# Fitting a minibinder to a charged face of a NIPSNAP protein

How can a small protein grip a surface where opposite charges sit beside oily side chains? This site, formed by helices and a neighbouring strand, mixes arginines and acidic residues with aromatic rings, a proline and a valine. A binder must cover the nonpolar parts while finding partners for charges it takes away from water.

The target is a NIPSNAP family protein from Micromonosporaceae: MITCVVHYVIDPAQIEAFERFAREWMRLVAKHGGVHHGYFLPAEGASDRAEALFSFESLAAYERYRTRFGNDPEFVAADQIREDSGCVLRYERTFMRPFLPST

The starting design is a 92-residue minibinder: QYDPDRLQMVIGFIEQMKKGEAEEEYLEIYKIQLDMMEKILSKEKPEHKKRFAEYVKEMKKSKTVEEMRKVFLKFLEEFPGIEELLKELLNQ

Here is the predicted structure of the unmutated complex.
Amino acid sequence: MITCVVHYVIDPAQIEAFERFAREWMRLVAKHGGVHHGYFLPAEGASDRAEALFSFESLAAYERYRTRFGNDPEFVAADQIREDSGCVLRYERTFMRPFLPST
Amino acid sequence: QYDPDRLQMVIGFIEQMKKGEAEEEYLEIYKIQLDMMEKILSKEKPEHKKRFAEYVKEMKKSKTVEEMRKVFLKFLEEFPGIEELLKELLNQ
């Protein structure tokens, strides 16, 4: 299992738009076979940083998920939320081995 | 520098149109992907910016995906290397 960690720099004035984007992205990751662990938003400290974590069985599964961005126009609609609002200023992805609590 | 998610969105759009797999319910979303494509191609091939804009304007007038696809296939015939260009950009 591999976890994609997305490190966002956001516009705090657009937090509601970021939440709408995040809600759609969580749904779309799940639709395409991923497990989304949630978005983590500013609470104390820096007001402009957010994290998102989602997992796939392998990097190969993640890469297949990536190719579906143009094959499912719902990704374009979700991306348009961030483009229209400017809620995401930049982002970066890191890939990590998950070590999660048991359910 | 281009957003890799948007590069993938444009590449996937091109592939769906080539294969005839585009769905009518997403017509308005395809117009957004056309705008993404125009922006990237006009930056990469500024000598063709006017022709790209003319094709995208014509495709955005379409009332159906079938109409849009007919114009899109003509666009690909005039510019056959655009998908490869976008894939190269994705791999930078």

All structures here are predictions, and the binding outcomes are computed from their interfaces rather than measured. Every replacement is in the binder. Each mutant is made from, and compared with, the best design so far, called the reference.

## 1. What does aspartate 5 to serine do?

Asp5, in the binder's first helix, forms salt bridges with target Arg66, Arg82 and Arg93, packs against Phe69 and hydrogen-bonds to Tyr91.

Result: The mutant is predicted to bind worse. Serine keeps both aromatic partners but loses the salt bridges, suggesting that this arginine cluster needs a negative charge. Asp5 stays.

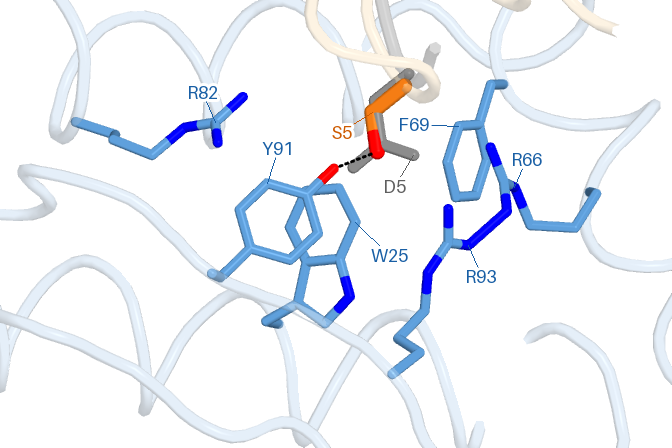
Aspartate 5 to serine near target Arg66, Arg82 and Arg93, with the old side chain gray, the new one orange and target residues blue. Dashes in these pictures mark polar contacts in a single prediction; only those that persist from model to model count as bonds in the text.

## 2. How does isoleucine 32 to arginine fare?

Ile32, in the second helix, rests against target Val76 and Gln80.

Result: This is a poorer predicted binder. Arginine hydrogen-bonds to target Gln80 and pairs with Asp84, but leaves Val76, while binder Arg6 stops packing against target Glu83. The polar gains probably cannot repay the lost packing. Ile32 stays.

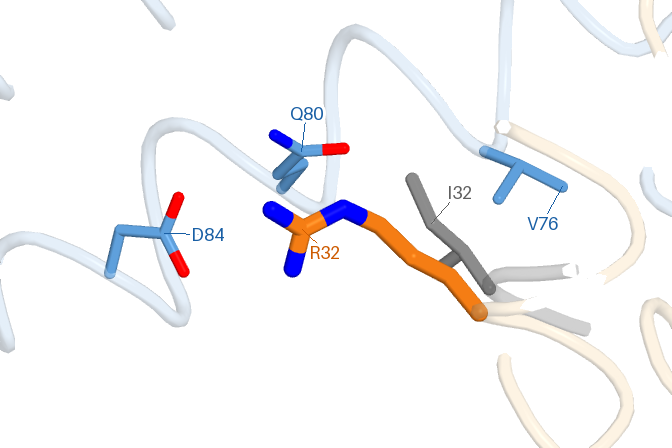
Isoleucine 32 to arginine, with target Val76, Gln80 and Asp84.

## 3. What follows from arginine 6 to tyrosine?

Arg6, in the first helix, forms salt bridges with target Asp79 and Glu83, though it also lies near the positive Arg82.

Result: The design is predicted to bind worse and is set aside. Tyrosine makes no lasting contact, and losing the acidic partners likely outweighs any relief from repulsion.

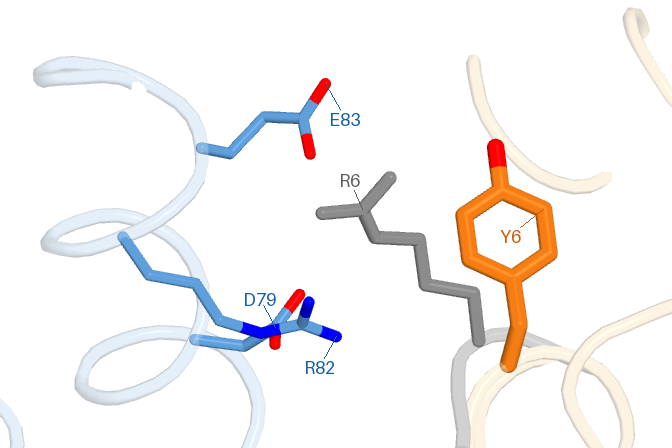
Arginine 6 to tyrosine, with target Asp79, Arg82 and Glu83.

## 4. What about aspartate 5 to isoleucine with methionine 36 to phenylalanine?

Asp5 faces the target's arginine cluster. Met36, in the second helix, only grazes target Val76, Asp79 and Gln80.

Result: The pair makes a poorer predicted binder, and neither is kept. Ile5 packs against target Phe69 and Tyr91 without salt bridges or a hydrogen bond, while Phe36 brushes Gln80 and Glu83. Lost charge is a plausible cause, as in mutant 1, but the two effects cannot be separated.

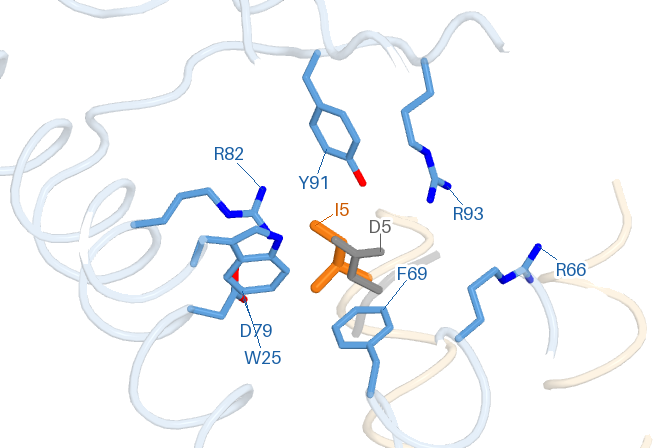
Aspartate 5 to isoleucine, with target Arg66, Phe69, Arg82, Tyr91 and Arg93.

## 5. Does isoleucine 29 to valine matter?

Ile29, in the second helix, covers target Pro73 and Val76.

Result: The mutant is predicted to bind worse, so Ile29 remains. Valine reaches the same partners, and the contacts alone do not explain the difference. With one carbon fewer, it may fill the space less snugly.

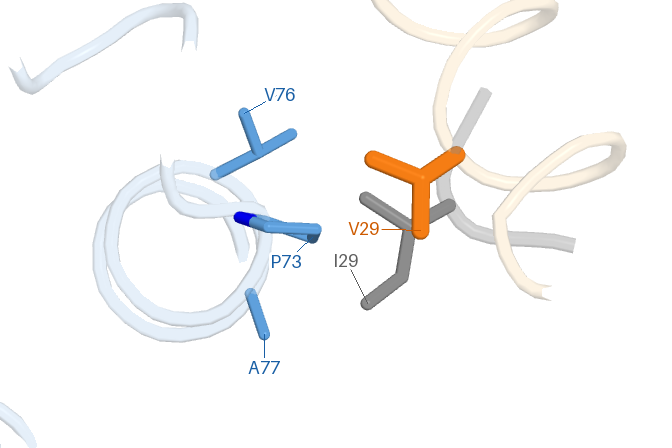
Isoleucine 29 to valine, with target Pro73, Val76 and Ala77.

## 6. What does glutamate 25 to lysine do?

Glu25 sits in a binder loop and has no consistent contact with the target.

Result: This mutant is a better predicted binder and becomes the reference. Lysine makes no lasting contact either, so any explanation, such as longer-range electrostatics, is speculative.

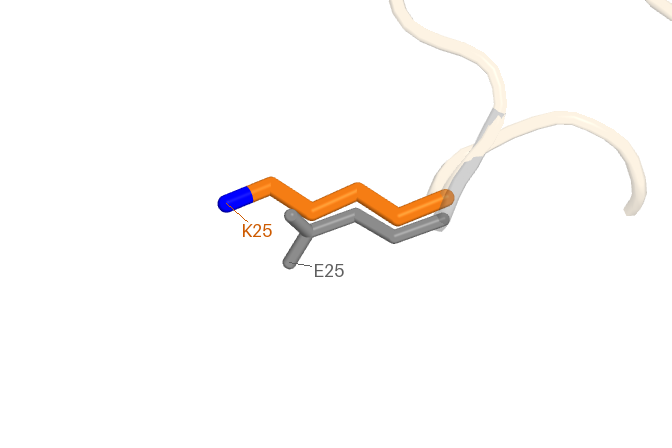
Glutamate 25 to lysine, with no target residue close enough to draw.

## 7. How do proline 4 to glutamate and histidine 48 to glutamine fare together?

Pro4, early in the first helix, leans on target Tyr91. His48, in the third helix, has no regular target partner.

Result: The design is predicted to bind better, and both replacements join Lys25 in the new reference. Glu4 forms a salt bridge with target Arg93 and a backbone hydrogen bond with Tyr91. Binder Asp5 gains packing and a backbone hydrogen bond with that tyrosine, and binder Asp3 no longer crowds target Asp79. Gln48 makes no lasting contact, so Glu4 is the likelier contributor, though it is not tested alone.

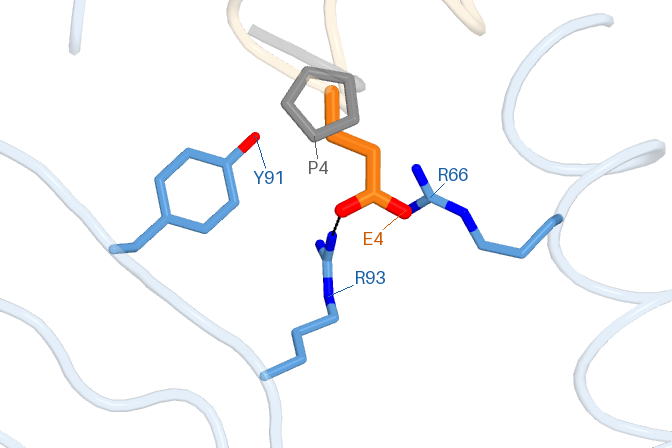
Proline 4 to glutamate, with target Arg66, Tyr91 and Arg93.

## 8. What follows from glutamine 8 to glutamate with methionine 36 to arginine?

Gln8, in the first helix, packs against target Arg66 and Phe69. Met36 lies at the fringe of the interface.

Result: The mutant is predicted to bind far worse and is dropped. Glu8 pairs with target Arg66 but leaves Phe69, and Arg36 pairs with target Asp79 and Glu83. Binder Met9 gains target Trp25, but Arg6 loses its bridge to target Glu83 and Ile32 loses target Val76. Arg36 may compete with Arg6, although either replacement could be responsible.

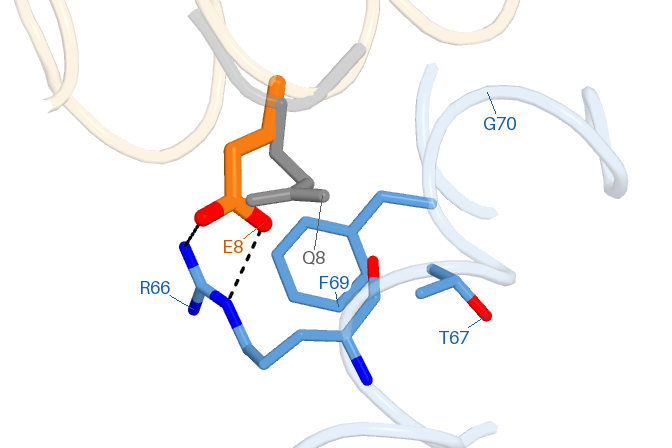
Glutamine 8 to glutamate, with target Arg66, Thr67, Phe69 and Gly70.

## 9. Does glutamate 38 to leucine matter?

Glu38, in the second helix, makes no persistent target contact.

Result: A poorer predicted binder emerges, and Glu38 stays. Leucine finds no partner, and binder Asp5 stops packing against target Tyr91. The contacts do not reveal how the two changes are linked.

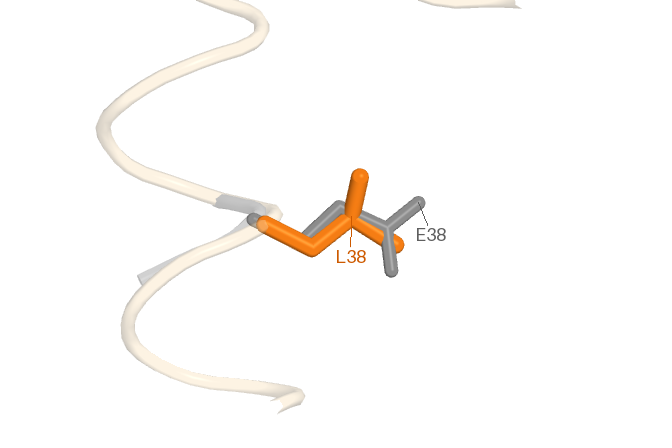
Glutamate 38 to leucine, with no target residue close enough to draw.

## 10. What does aspartate 3 to asparagine do?

Asp3, just before the first helix, forms a salt bridge with target Arg82 and both packs against and hydrogen-bonds to Tyr91.

Result: The design is predicted to bind far worse, so Asp3 remains. Asparagine keeps the tyrosine contacts but loses the bridge. Binder Asp5 picks up target Arg82 while losing its packing on Tyr91. Since the amide is nearly the same shape as the acid, charge probably matters here.

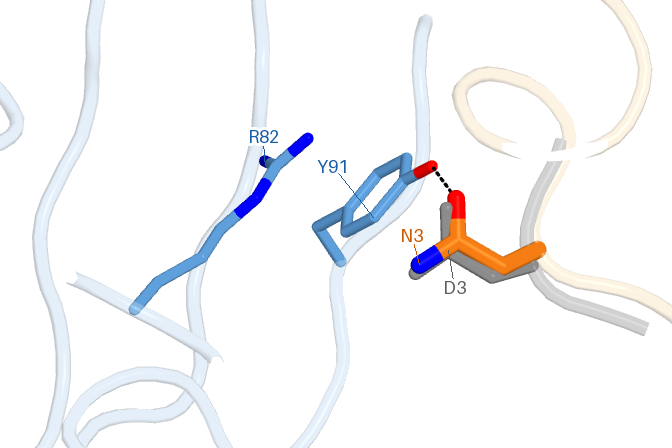
Aspartate 3 to asparagine, with target Arg82 and Tyr91.

## 11. How does glutamine 8 to lysine fare?

Gln8 offers a neutral side chain to target Arg66 and Phe69.

Result: This is a far poorer predicted binder, and Gln8 stays. Lysine loses the packing and puts a positive charge beside target Arg66. Binder Glu4 loses its bridge to target Arg93, and Glu4 and Asp5 both lose their backbone bonds to target Tyr91. Repulsion may unsettle this whole end of the helix.

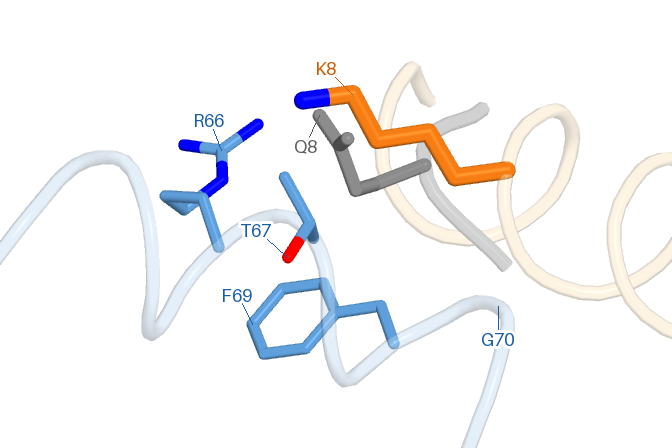
Glutamine 8 to lysine, with target Arg66, Thr67, Phe69 and Gly70.

## 12. What about glutamate 28 to lysine?

Glu28, in the second helix, has no stable partner on the target.

Result: The mutant is predicted to bind about as well as the reference, which stands. Lysine also stays out of contact, so the gain from the same swap at position 25 is no general rule.

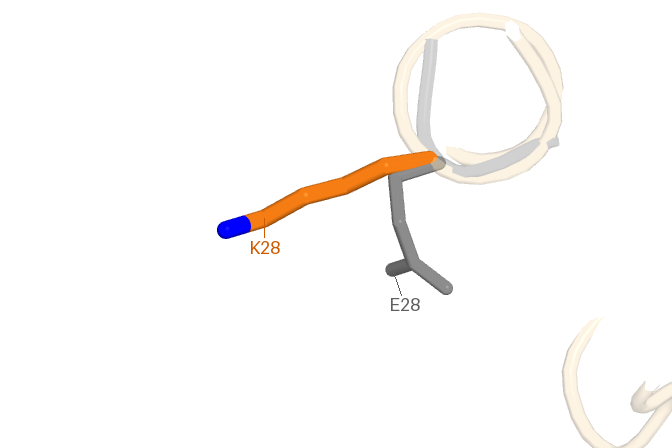
Glutamate 28 to lysine, with no target residue close enough to draw.

## 13. What follows from aspartate 3 to threonine with glutamine 33 to histidine?

Asp3 engages target Arg82 and Tyr91. Gln33, in the second helix, touches target Val76.

Result: The pair is predicted to bind worse and is not kept. Thr3 holds target Tyr91 but loses Arg82, which binder Asp5 picks up. His33 adds target Pro73, and binder Met36 settles against target Val76, but Glu4 loses its backbone bond to target Tyr91 and Asp5 its packing there. The missing charge again seems a likely cause, though His33's share is unknown.

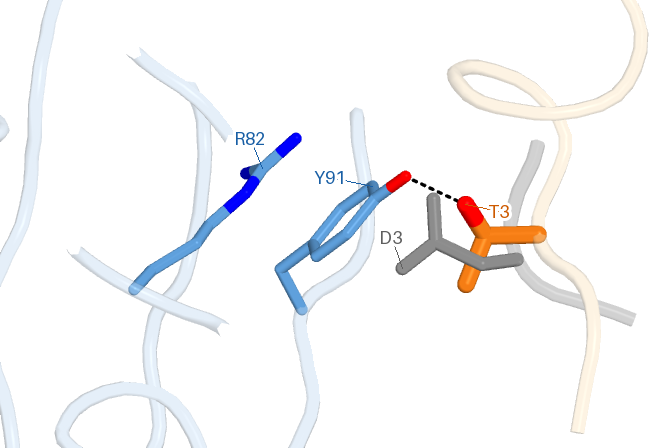
Aspartate 3 to threonine, with target Arg82 and Tyr91.

## 14. What does glycine 12 to asparagine do?

Gly12, in the first helix, just skims target Gly70 and Asn71.

Result: The outcome is a far poorer predicted binder, and Gly12 stays. Asparagine hydrogen-bonds to the backbone of target Arg66, Thr67 and Phe69 and packs against the latter two. Binder Glu4 gains a backbone bond with target Arg66, while Gln16 loses target Asn71. The added contacts do not explain the decline, but a side chain here may wedge the helix out of position.

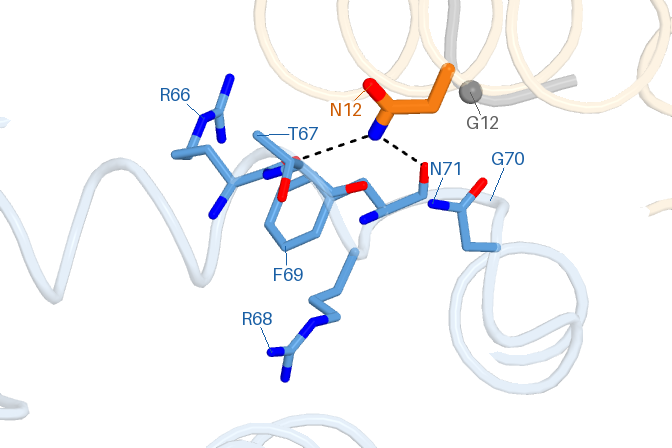
Glycine 12 to asparagine, with target Arg66, Thr67, Phe69, Gly70 and Asn71.

## 15. How do aspartate 5 to asparagine and arginine 6 to leucine fare together?

In the reference, Asp5 pairs with target Arg66 and Arg93 and contacts Phe69 and Tyr91. Arg6 pairs with target Asp79 and Glu83.

Result: The mutant is predicted to bind worse, and both are discarded. Asn5 offers the arginines hydrogen bonds in place of salt bridges, and Leu6 has no lasting partner. Binder Tyr26 gains target Glu74, but Glu4 loses its bond to target Tyr91 and Gln8 leaves target Arg66. Either lost charge could contribute, judging by mutants 1 and 3.

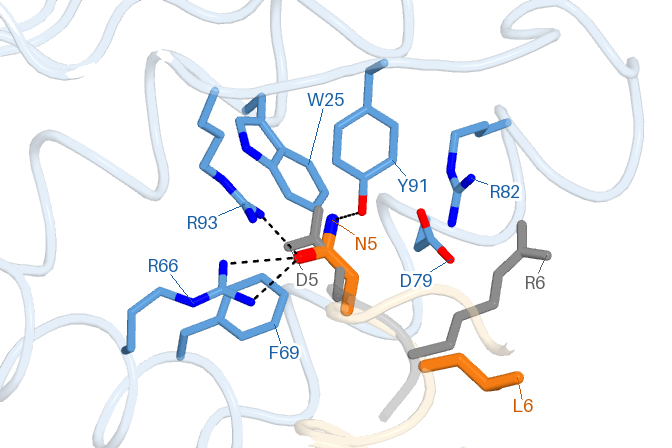
Aspartate 5 to asparagine and arginine 6 to leucine, with target Arg66, Asp79, Arg82 and Arg93.

## 16. What about glutamate 4 to proline with isoleucine 29 to valine?

Glu4 links to target Tyr91 and Arg93, while Ile29 covers target Pro73 and Val76.

Result: This design is predicted to bind far worse, leaving the reference in place. Val29 keeps its partners, but proline, with no charge or backbone NH, only brushes the target. Binder Asp5 loses its packing and backbone bond with target Tyr91, and Asp3 again approaches target Asp79. Val29 alone costs less in mutant 5, on an earlier reference, which suggests that Glu4 matters too.

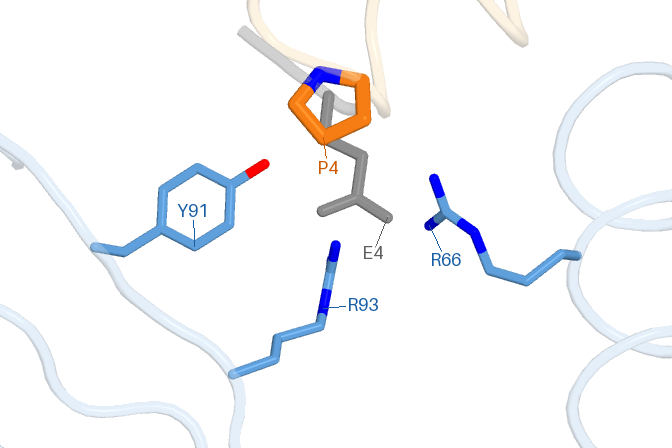
Glutamate 4 to proline, with target Arg66, Tyr91 and Arg93.

## 17. What follows from aspartate 3 to glutamate with glutamate 4 to valine?

Asp3 and Glu4 both bond to target Tyr91, and pair with target Arg82 and Arg93 respectively.

Result: The mutant is a poorer predicted binder, and neither replacement is adopted. Glu3 keeps its partners but nears the negative target Asp79. Val4 merely grazes target Arg66, and binder Asp5 loses its packing and backbone bond with target Tyr91. Repulsion and the lost Glu4 contacts may both contribute.

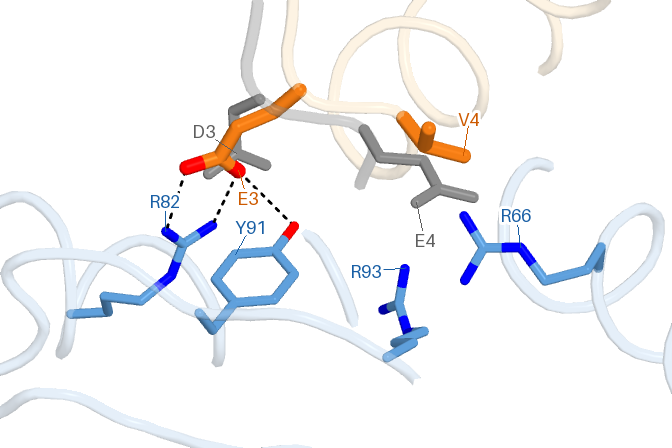
Aspartate 3 to glutamate and glutamate 4 to valine, with target Arg66, Arg82, Tyr91 and Arg93.

## What does this target want from a binder?

The best design is mutant 7, carrying proline 4 to glutamate, glutamate 25 to lysine and histidine 48 to glutamine. It is predicted to bind far better than the start, with a confidently modelled interface.

Its sequence is: QYDEDRLQMVIGFIEQMKKGEAEEKYLEIYKIQLDMMEKILSKEKPEQKKRFAEYVKEMKKSKTVEEMRKVFLKFLEEFPGIEELLKELLNQ

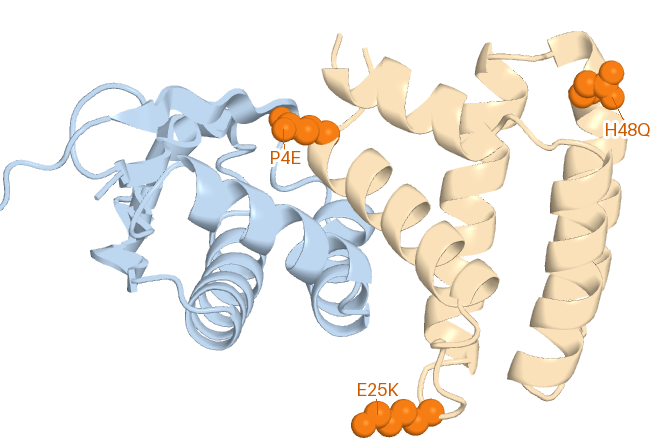
The final complex, with the target pale blue, the binder pale orange and side chains that differ from the start as orange spheres.

The predictions favor an acidic run of binder Asp3, Glu4 and Asp5, facing target Arg66, Arg82 and Arg93 and hydrogen-bonding to Tyr91. Next to it they favor a positive Arg6 for target Asp79 and Glu83, a neutral Gln8 against target Arg66 and Phe69, and no side chain at position 12.

The nonpolar patch appears to suit isoleucines at binder positions 29 and 32, which between them cover target Pro73, Val76 and Gln80. Binder Met9 lies against target Phe69, Phe75 and Val76, while binder Tyr26 and Tyr30 meet target Pro73, though these three are never varied. Lys25 is favored for reasons the contacts leave unclear.

The predictions argue against neutralizing positions 3 to 6, placing a positive charge beside target Arg66, shortening Ile29, or trading established packing for extra polar contacts.